The target was a STAS/SEC14 domain-containing protein from unclassified Acidobacteriota, possibly a single domain of it. Its site was a largely hydrophobic surface formed by two helical stretches and an adjoining loop, with charged residues around the rim.

Target sequence: MPYFVDIEHDRKRVTIVGRDPVGLSDVIALLDGQVRDGAWSYGSLHDARLVTWIPSPDDVVAIVVHIAAIVAAHGPRGPVGFVAASQTRVGIARMYAAIAEGSRYKASVFRNREDAERWLEAASAQQV

The starting minibinder, 83 residues long: HLTEAERRRKLRIILRLYRSYLRGLERYQGETERRIERLAEEAKGGDPEVKRELREAKEYLEALIQTAERLKAVIRAVERALA

Predicted complex (target, then binder):
């Protein structure tokens, strides 16, 4: 399993740390697991700094299609803070994050974990 | 167990999400095109870091365009299902 996932139900927080190898099926399983565990509406920190996989356009669309299906069935996702190791990977993460604008949840991309944590605390506080 | 009305409602939600995503990709495309123009002018100075940033911006732009085209095909399929 390329993802370490820690769920803190008392804080309604998910922490996700990925490391290689990662592929499309791993991302899909991660998303489904968040729904299965009752944490879809929680704030999520997704640290992908140790992931080198560059999804293809087909992979990106498949992930977005999957997220949209979950939103339609289960409601809006909680806020998501991504951590990316480089500007190129920031751009890739922003492609996923764009779906949030139509779904009434927030997503943002950062170069370090501390900034993502700070933003996520603020975003979660607005979500009473 | 969904009724036909519930299924169509969920498809409309999904379609709205896809269209919103497409608008986001197109916005990033425009921003990246402008960044490429600036980097191309700056690269005339010969700075290798600027040239590297220019190559990366062009690769990102191509990814945005290809993803948007794939998403348009998905949108058209949903529109046909709702027609």
């Amino acid at each position: 399993m390329p993802y370490f996932v820690d769920i803190e139900h008392d804080r309604k927080r998910v922490t996700i740390v990925g490391r290689d190898p990662v592929g499309l099926s791993d991302v899909i399983a991660l998303l489904d697991g968040q729904v299965r565990d009752g944490a879809w509406s929680y704030g999520s920190l997704h640290d992908a700094r140790l992931v080198t996989w560059i999804p293809s356009p087909d992979d990106v669309v498949a992930i977005v299609v999957h997220i949209a299906a979950i939103v339609a069935a289960h409601g809006p996702r909680g806020p998501v803070g991504f951590v990316a190791a480089s500007q190129t990977r920031v751009g890739i993460a922003r492609m996923y994050a764009a779906i949030a604008e139509g779904s009434r949840y927030k997503a943002s991309v950062f170069r370090n974990r501390e900034d993502a944590e700070r933003w996520l605390e603020a975003a979660s506080a607005q979500q009473v | 167990h969904l009724t036909e009305a519930e299924r169509r409602r969920k498809l409309r939600i999904i379609l709205r999400l896809y269209r919103s995503y497409l608008r986001g990709l197109e916005r990033y495309q425009g921003e990246t095109e402008r960044r490429i123009e600036r980097l191309a002018e700056e690269a005339k100075g010969g700075d290798p870091e600027v040239k590297r940033e220019l190559r990366e911006a062009k690769e990102y732009l191509e990814a945005l365009i290809q993803t948007a085209e794939r998403l348009k095909a998905v949108i058209r399929a949903v529109e046909r299902a709702l027609a």

The binder's first helix ran across the site, from target Ala72 to target Arg94, while its second helix met the target around Pro57, Asp58 and Met95. Every structure described here, and every rise, fall or lack of change in affinity, was estimated by computation rather than measured. Each design was made from, and compared with, the best sequence so far, called the parent sequence.

The first design combined Leu17Ile and Thr67Gly. Leu17, on the first helix, had rested against target Ala68, Val71, Gly102 and Ser103, and Thr67, on the second, against target Pro57, Val60 and Met95. Predicted affinity was lower. Isoleucine kept most of the leucine's contacts, but glycine only grazed the target, so removing the threonine side chain was the likelier cost. Glycine also tends to destabilize helices.

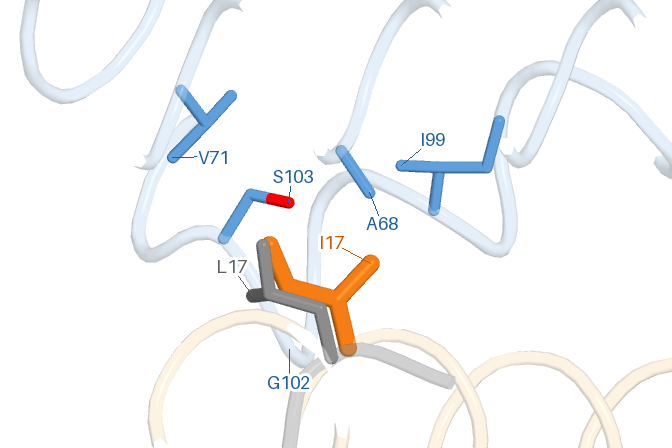
Leu17Ile, with the old side chain in gray, the new one in orange, and target Ala68, Val71, Gly102 and Ser103 in blue. Throughout, dashed lines are the polar contacts of just the one model drawn; the text counts only contacts that most of the models share.

Leu17Val shortened the same leucine, and Leu25Asn replaced one that lay on target Met95. Predicted affinity came out far lower. The binder adopted a different pose, with Val17 against target Val60, Ala98 and Ile99 and Asn25 lacking a stable partner. Shrinking one hydrophobic anchor while making another polar probably undermined the original arrangement.

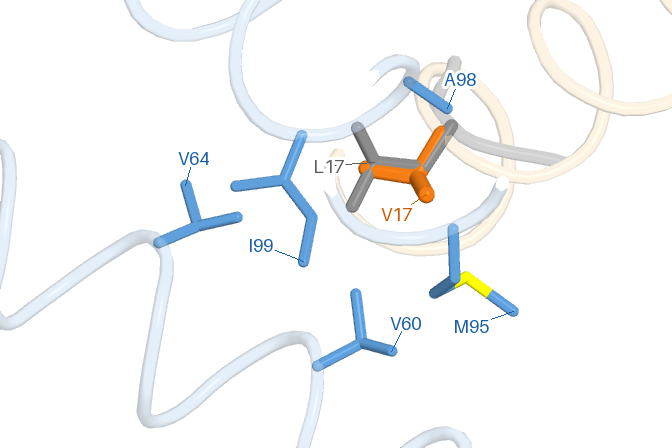
Leu17Val near target Val60, Ala98 and Ile99, with the parent superposed on the design.

Ser20Lys changed a serine that hydrogen-bonded to the backbone of target Gly102. This single mutation gave lower predicted affinity. Lysine still touched the glycine but made no such bond, suggesting that a short hydroxyl side chain suited the exposed loop backbone better.

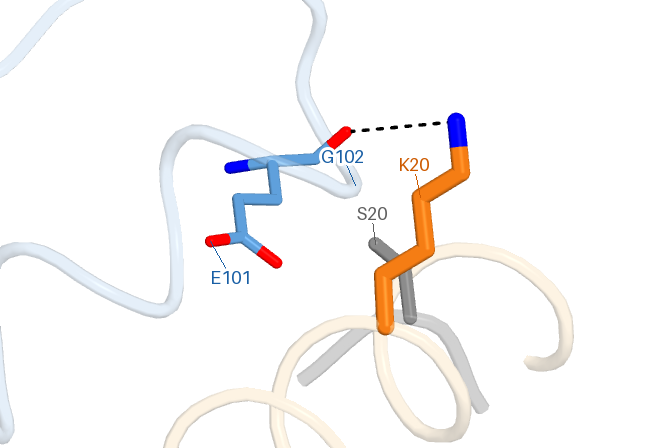
Ser20Lys beside target Glu101 and Gly102.

Tyr28Phe removed the hydroxyl from a ring that leaned on target Arg94. Predicted affinity was far higher, and this design became the parent sequence. Phe28 contacted target Met95 and Ala98 as well as Arg94, probably because a wholly nonpolar ring settled more easily onto that hydrophobic patch. Nearby, binder Leu25 gained target Ile99, although Leu17 left the target loop and Tyr21 lost its hydrogen bond to the target Met95 backbone.

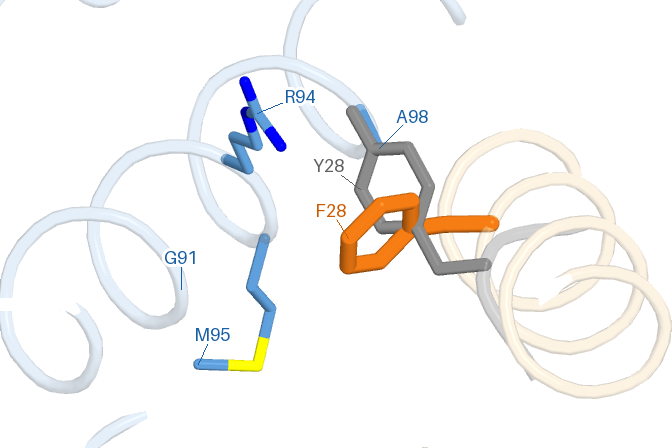
Tyr28Phe among target Arg94, Met95 and Ala98.

Next came Tyr18Leu and Tyr21Phe. Tyr18 had covered target Val65 and Ala68, while Tyr21 sat among target Val64, Ala68, Ile99 and Ser103. The pair produced higher predicted affinity, and both were carried forward. Each new side chain kept the same partners, and binder Ile14 added target Ala68 and Ala69. This mostly aliphatic surface plausibly preferred side chains without a hydroxyl to desolvate, though neither mutation could be credited alone.

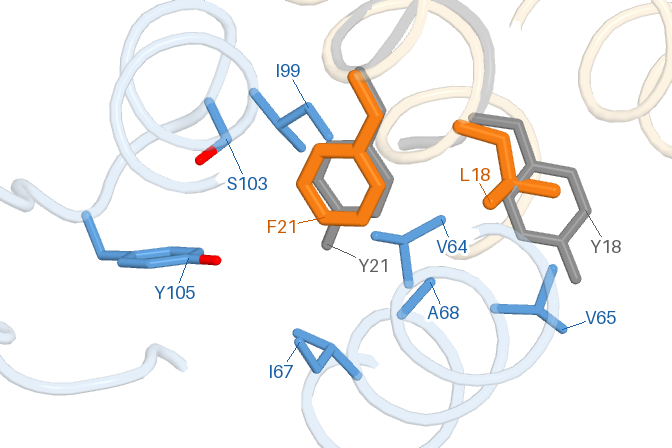
Tyr18Leu and Tyr21Phe with target Val64, Val65, Ala68 and Ile99.

Leu17Tyr and Gly24Tyr replaced a leucine now lying on target Ala68 and Val71 and a glycine that skimmed target Ala98 and Ile99. Here the predicted affinity was lower. Both tyrosines made hydrogen bonds, Tyr17 to the backbone of target Ile99 and Tyr24 to target Glu101, but binder Ser20 lost its hold on target Gly102. The bulky rings may have disturbed the fit against the loop by more than their new contacts repaid.

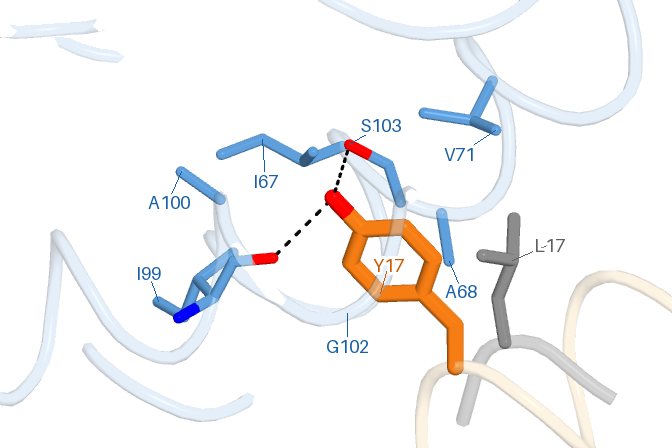
Leu17Tyr amid target Ile67, Ala68, Ile99, Gly102 and Ser103.

Glu53His altered a second-helix residue that only brushed target Gln87. Predicted affinity was essentially unchanged, and the parent sequence was retained. Histidine made the same glancing contact, consistent with a peripheral position.

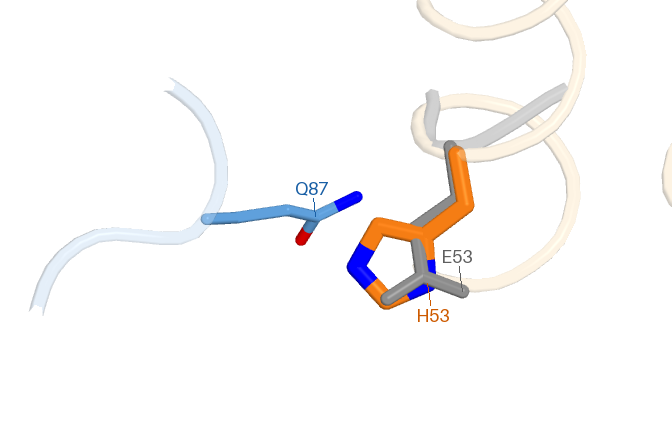
Glu53His next to target Gln87.

Ser20Tyr was paired with Arg70Phe. The serine had bonded to target Gly102, and the arginine had formed a salt bridge with target Asp58. The result was a far lower predicted affinity. In a rearranged complex, Tyr20 had no lasting contact and Phe70 lay against target Pro55, Val60, Ile92 and Met95. The two lost polar interactions had probably helped set the binder's register.

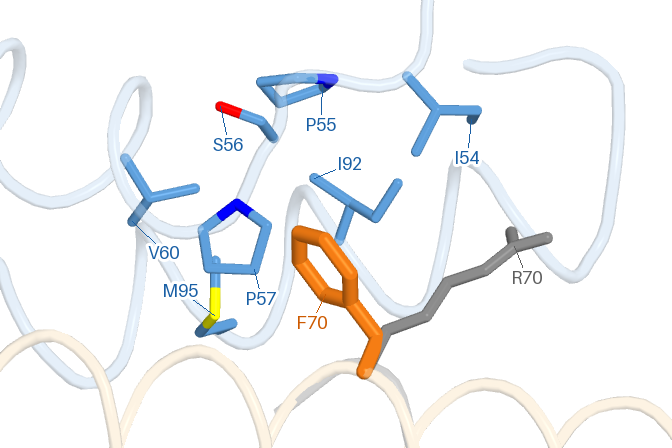
Arg70Phe near target Pro55, Val60, Ile92 and Met95, with the parent superposed on the design.

Leu17Arg and Phe21Tyr changed neighbours one helical turn apart, the leucine on target Ala68 and Val71 and the phenylalanine among target Val64, Ala68, Ile99 and Ser103. Predicted affinity was much lower. The binder could not be placed reliably, so there were no new contacts to interpret. Since earlier parent sequences had accommodated Tyr21, a charge at hydrophobic position 17 was the stronger suspect.

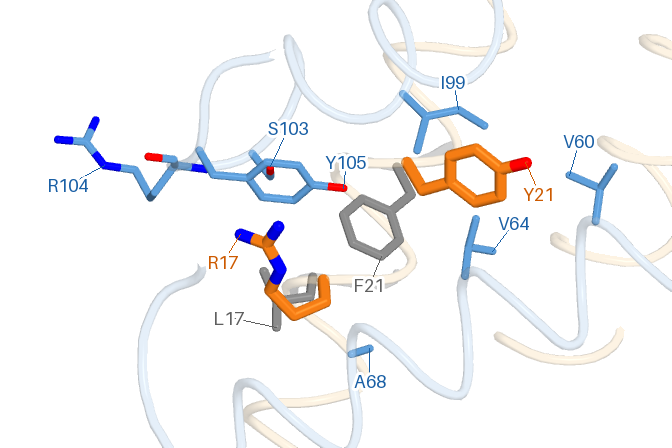
Leu17Arg and Phe21Tyr laid onto the parent's pose, near target Val64, Ala68, Ile99 and Arg104.

Ile13Met and Leu18Phe replaced residues resting on target Ala72 and on target Val65 and Ala68, respectively. This design had far lower predicted affinity. The binder shifted: Phe18 met target Val64 and Val65, Met13 scarcely reached target Ala72, and binder Ile14 lost its packing on the target alanines. The changed shapes seemed to pull this end of the helix off a surface that needed a close fit.

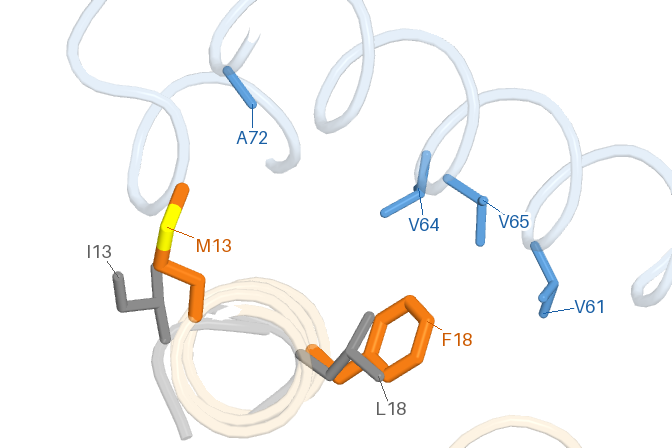
Ile13Met and Leu18Phe near target Val64, Val65 and Ala72, with the parent superposed on the design.

Leu17His and Gly24Leu again changed the leucine on target Ala68 and Val71 and the glycine near target Ala98 and Ile99. Predicted affinity ended up far lower. His17 touched target Ala68 and Ser103, and Leu24 reached target Ala98 and Glu101, but binder Ser20 lost its hydrogen bond and Ile14 lost target Ala72. As with the tyrosine pair, a polar ring at 17 together with bulk at 24 may have unsettled the neighbouring contacts.

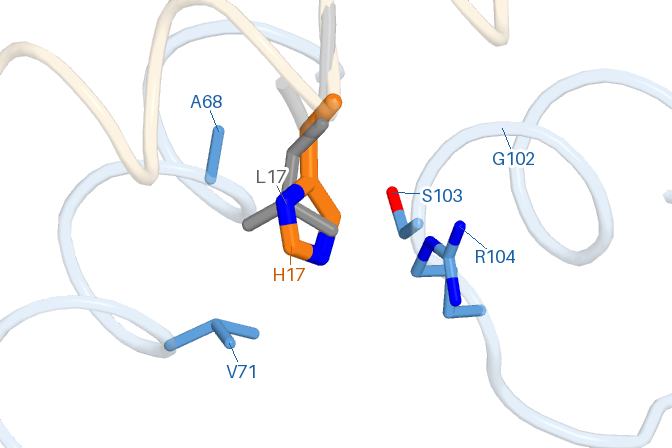
Leu17His with target Ala68, Val71 and Ser103.

Lys10Arg and Tyr60Arg lay at opposite ends of the interface. Lys10 had touched target Ala72, while Tyr60 had sat against target Gly91 and hydrogen-bonded to its backbone. Predicted affinity was higher, and both mutations entered the parent sequence. Arg10 extended across target Ala72 and Ala73, whereas Arg60 gave up the hydrogen bond and only skirted target Thr88 and Gly91. These contacts did not clearly explain the gain.

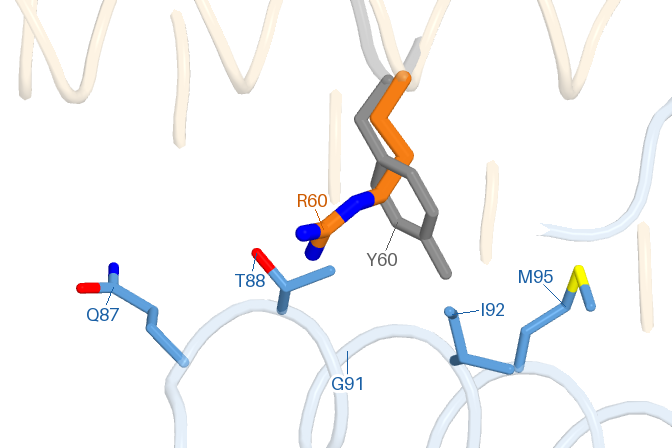
Tyr60Arg near target Thr88, Gly91 and Met95.

Arg16Trp and Arg70Phe removed two arginines, the first close to the like charge of target Arg104, the second lying on target Pro57 and salt-bridged to Asp58. A far lower predicted affinity followed. The pose changed, leaving Trp16 without a steady partner and Phe70 on target Val60, Ile92 and Met95. Both designs containing Phe70 had now moved it onto this patch, suggesting that trading the salt bridge for an aromatic ring drew the binder out of register.

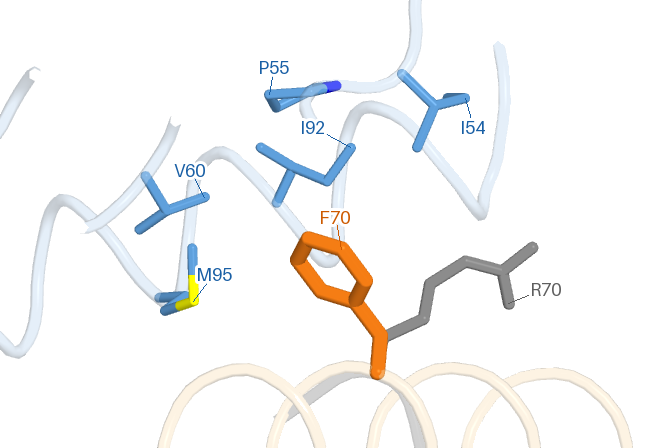
Arg70Phe beside target Val60, Ile92 and Met95, with the parent superposed on the design.

Leu18Val trimmed the side chain on target Val65 and Ala68, while Thr67Leu enlarged the one on target Pro57 and Val60. Together they left predicted affinity lower. Val18 hardly reached target Ala68, and Leu67 settled on target Val60 and Val61. The second helix gained some contacts, but these apparently did not make up for thinner packing along the first.

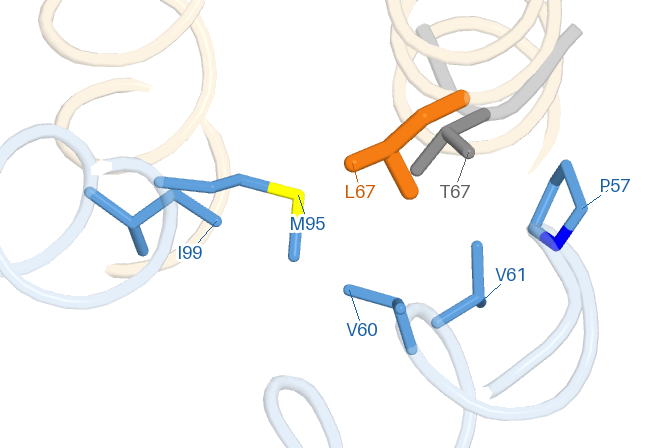
Thr67Leu with target Pro57, Val60 and Val61.

Leu17Ile was then combined with Gly24Ala, at the leucine on target Ala68 and Val71 and the glycine just reaching target Ala98 and Ile99. Predicted affinity stayed about level, and neither was kept. Ile17 preserved the leucine's partners and added target Ser103, while Ala24 made only light contact. Conservative changes thus seemed tolerable here, which pointed further to Thr67Gly as the liability in the first design.

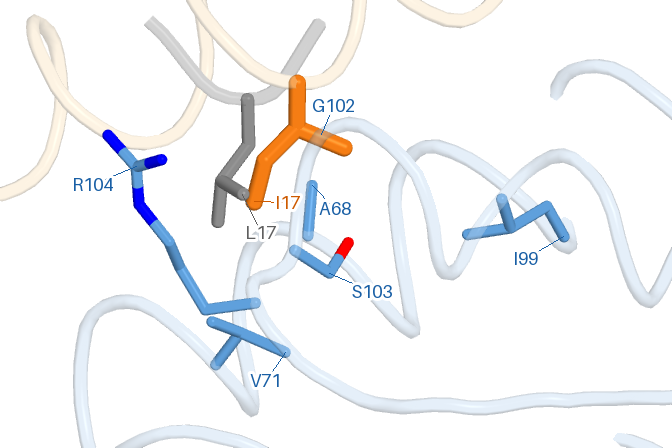
Leu17Ile among target Ala68, Val71 and Ser103.

Arg10Lys reverted the residue spanning target Ala72 and Ala73, and Glu26Tyr changed one with no consistent target contact. There was no appreciable change in predicted affinity, so the parent sequence stood. Lysine reached both alanines, and Tyr26 stayed unengaged. This hinted that the earlier gain owed more to Tyr60Arg than to Lys10Arg, though neither was tested alone.

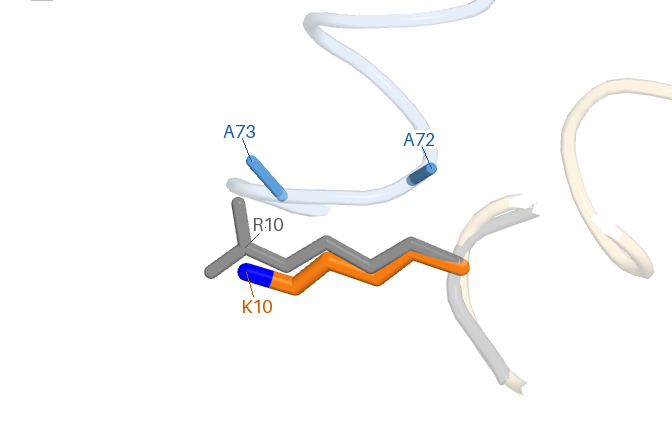
Arg10Lys beside target Ala72 and Ala73.

Arg9Leu and Leu64Lys replaced an arginine at the fringe of target Ala72 and a leucine against target Met95. Predicted affinity proved lower. Neither new residue held a contact, binder Leu25 lost target Met95 and Ile99, and binder Phe21 lost a contact with target Tyr105. Leu64 had probably supported a hydrophobic cluster around the methionine that a charged lysine could not maintain.

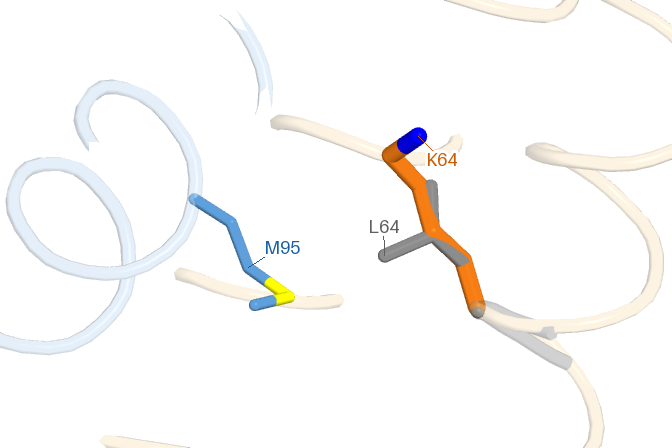
Leu64Lys near target Met95.

The best design overall carried Lys10Arg, Tyr18Leu, Tyr21Phe, Tyr28Phe and Tyr60Arg. Its interface was confidently modelled, and its predicted affinity was far higher than that of the starting binder.

Final sequence: HLTEAERRRRLRIILRLLRSFLRGLERFQGETERRIERLAEEAKGGDPEVKRELREAKERLEALIQTAERLKAVIRAVERALA

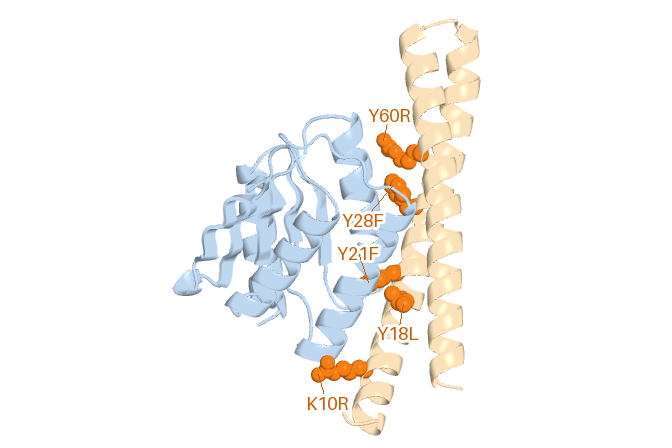
The whole final complex, with the target in pale blue, the binder in pale orange and the mutated side chains as orange spheres.

For this target, the predictions favored a closely fitting nonpolar face on the binder's first helix. Phe28, against target Arg94, Met95 and Ala98, was the one gain traced to a single mutation. The rest of that face comprised Ile13 and Ile14 on the target alanines, leucine or isoleucine at 17, leucine at 18 and 25, and Phe21 between target Val64 and Ile99, with glycine or alanine at 24. On the second helix, Leu64 covered target Met95, and Thr67 covered target Pro57 and Val60.

Around this core, the predictions favored keeping binder Ser20 bonded to the target loop backbone and Arg70 paired with target Asp58. Salt bridges from binder Arg27 and Glu31 to target Glu101 and Arg94 were present in the final model but never probed, while binder positions 10, 26 and 53 appeared tolerant and position 60 did not need its tyrosine. The changes to avoid, mostly inferred from paired mutations, were charged residues or polar rings at 17, large side chains at 20 or 24, valine or phenylalanine at 18, polar replacements for Leu25 or Leu64, glycine at 67 and phenylalanine at 70.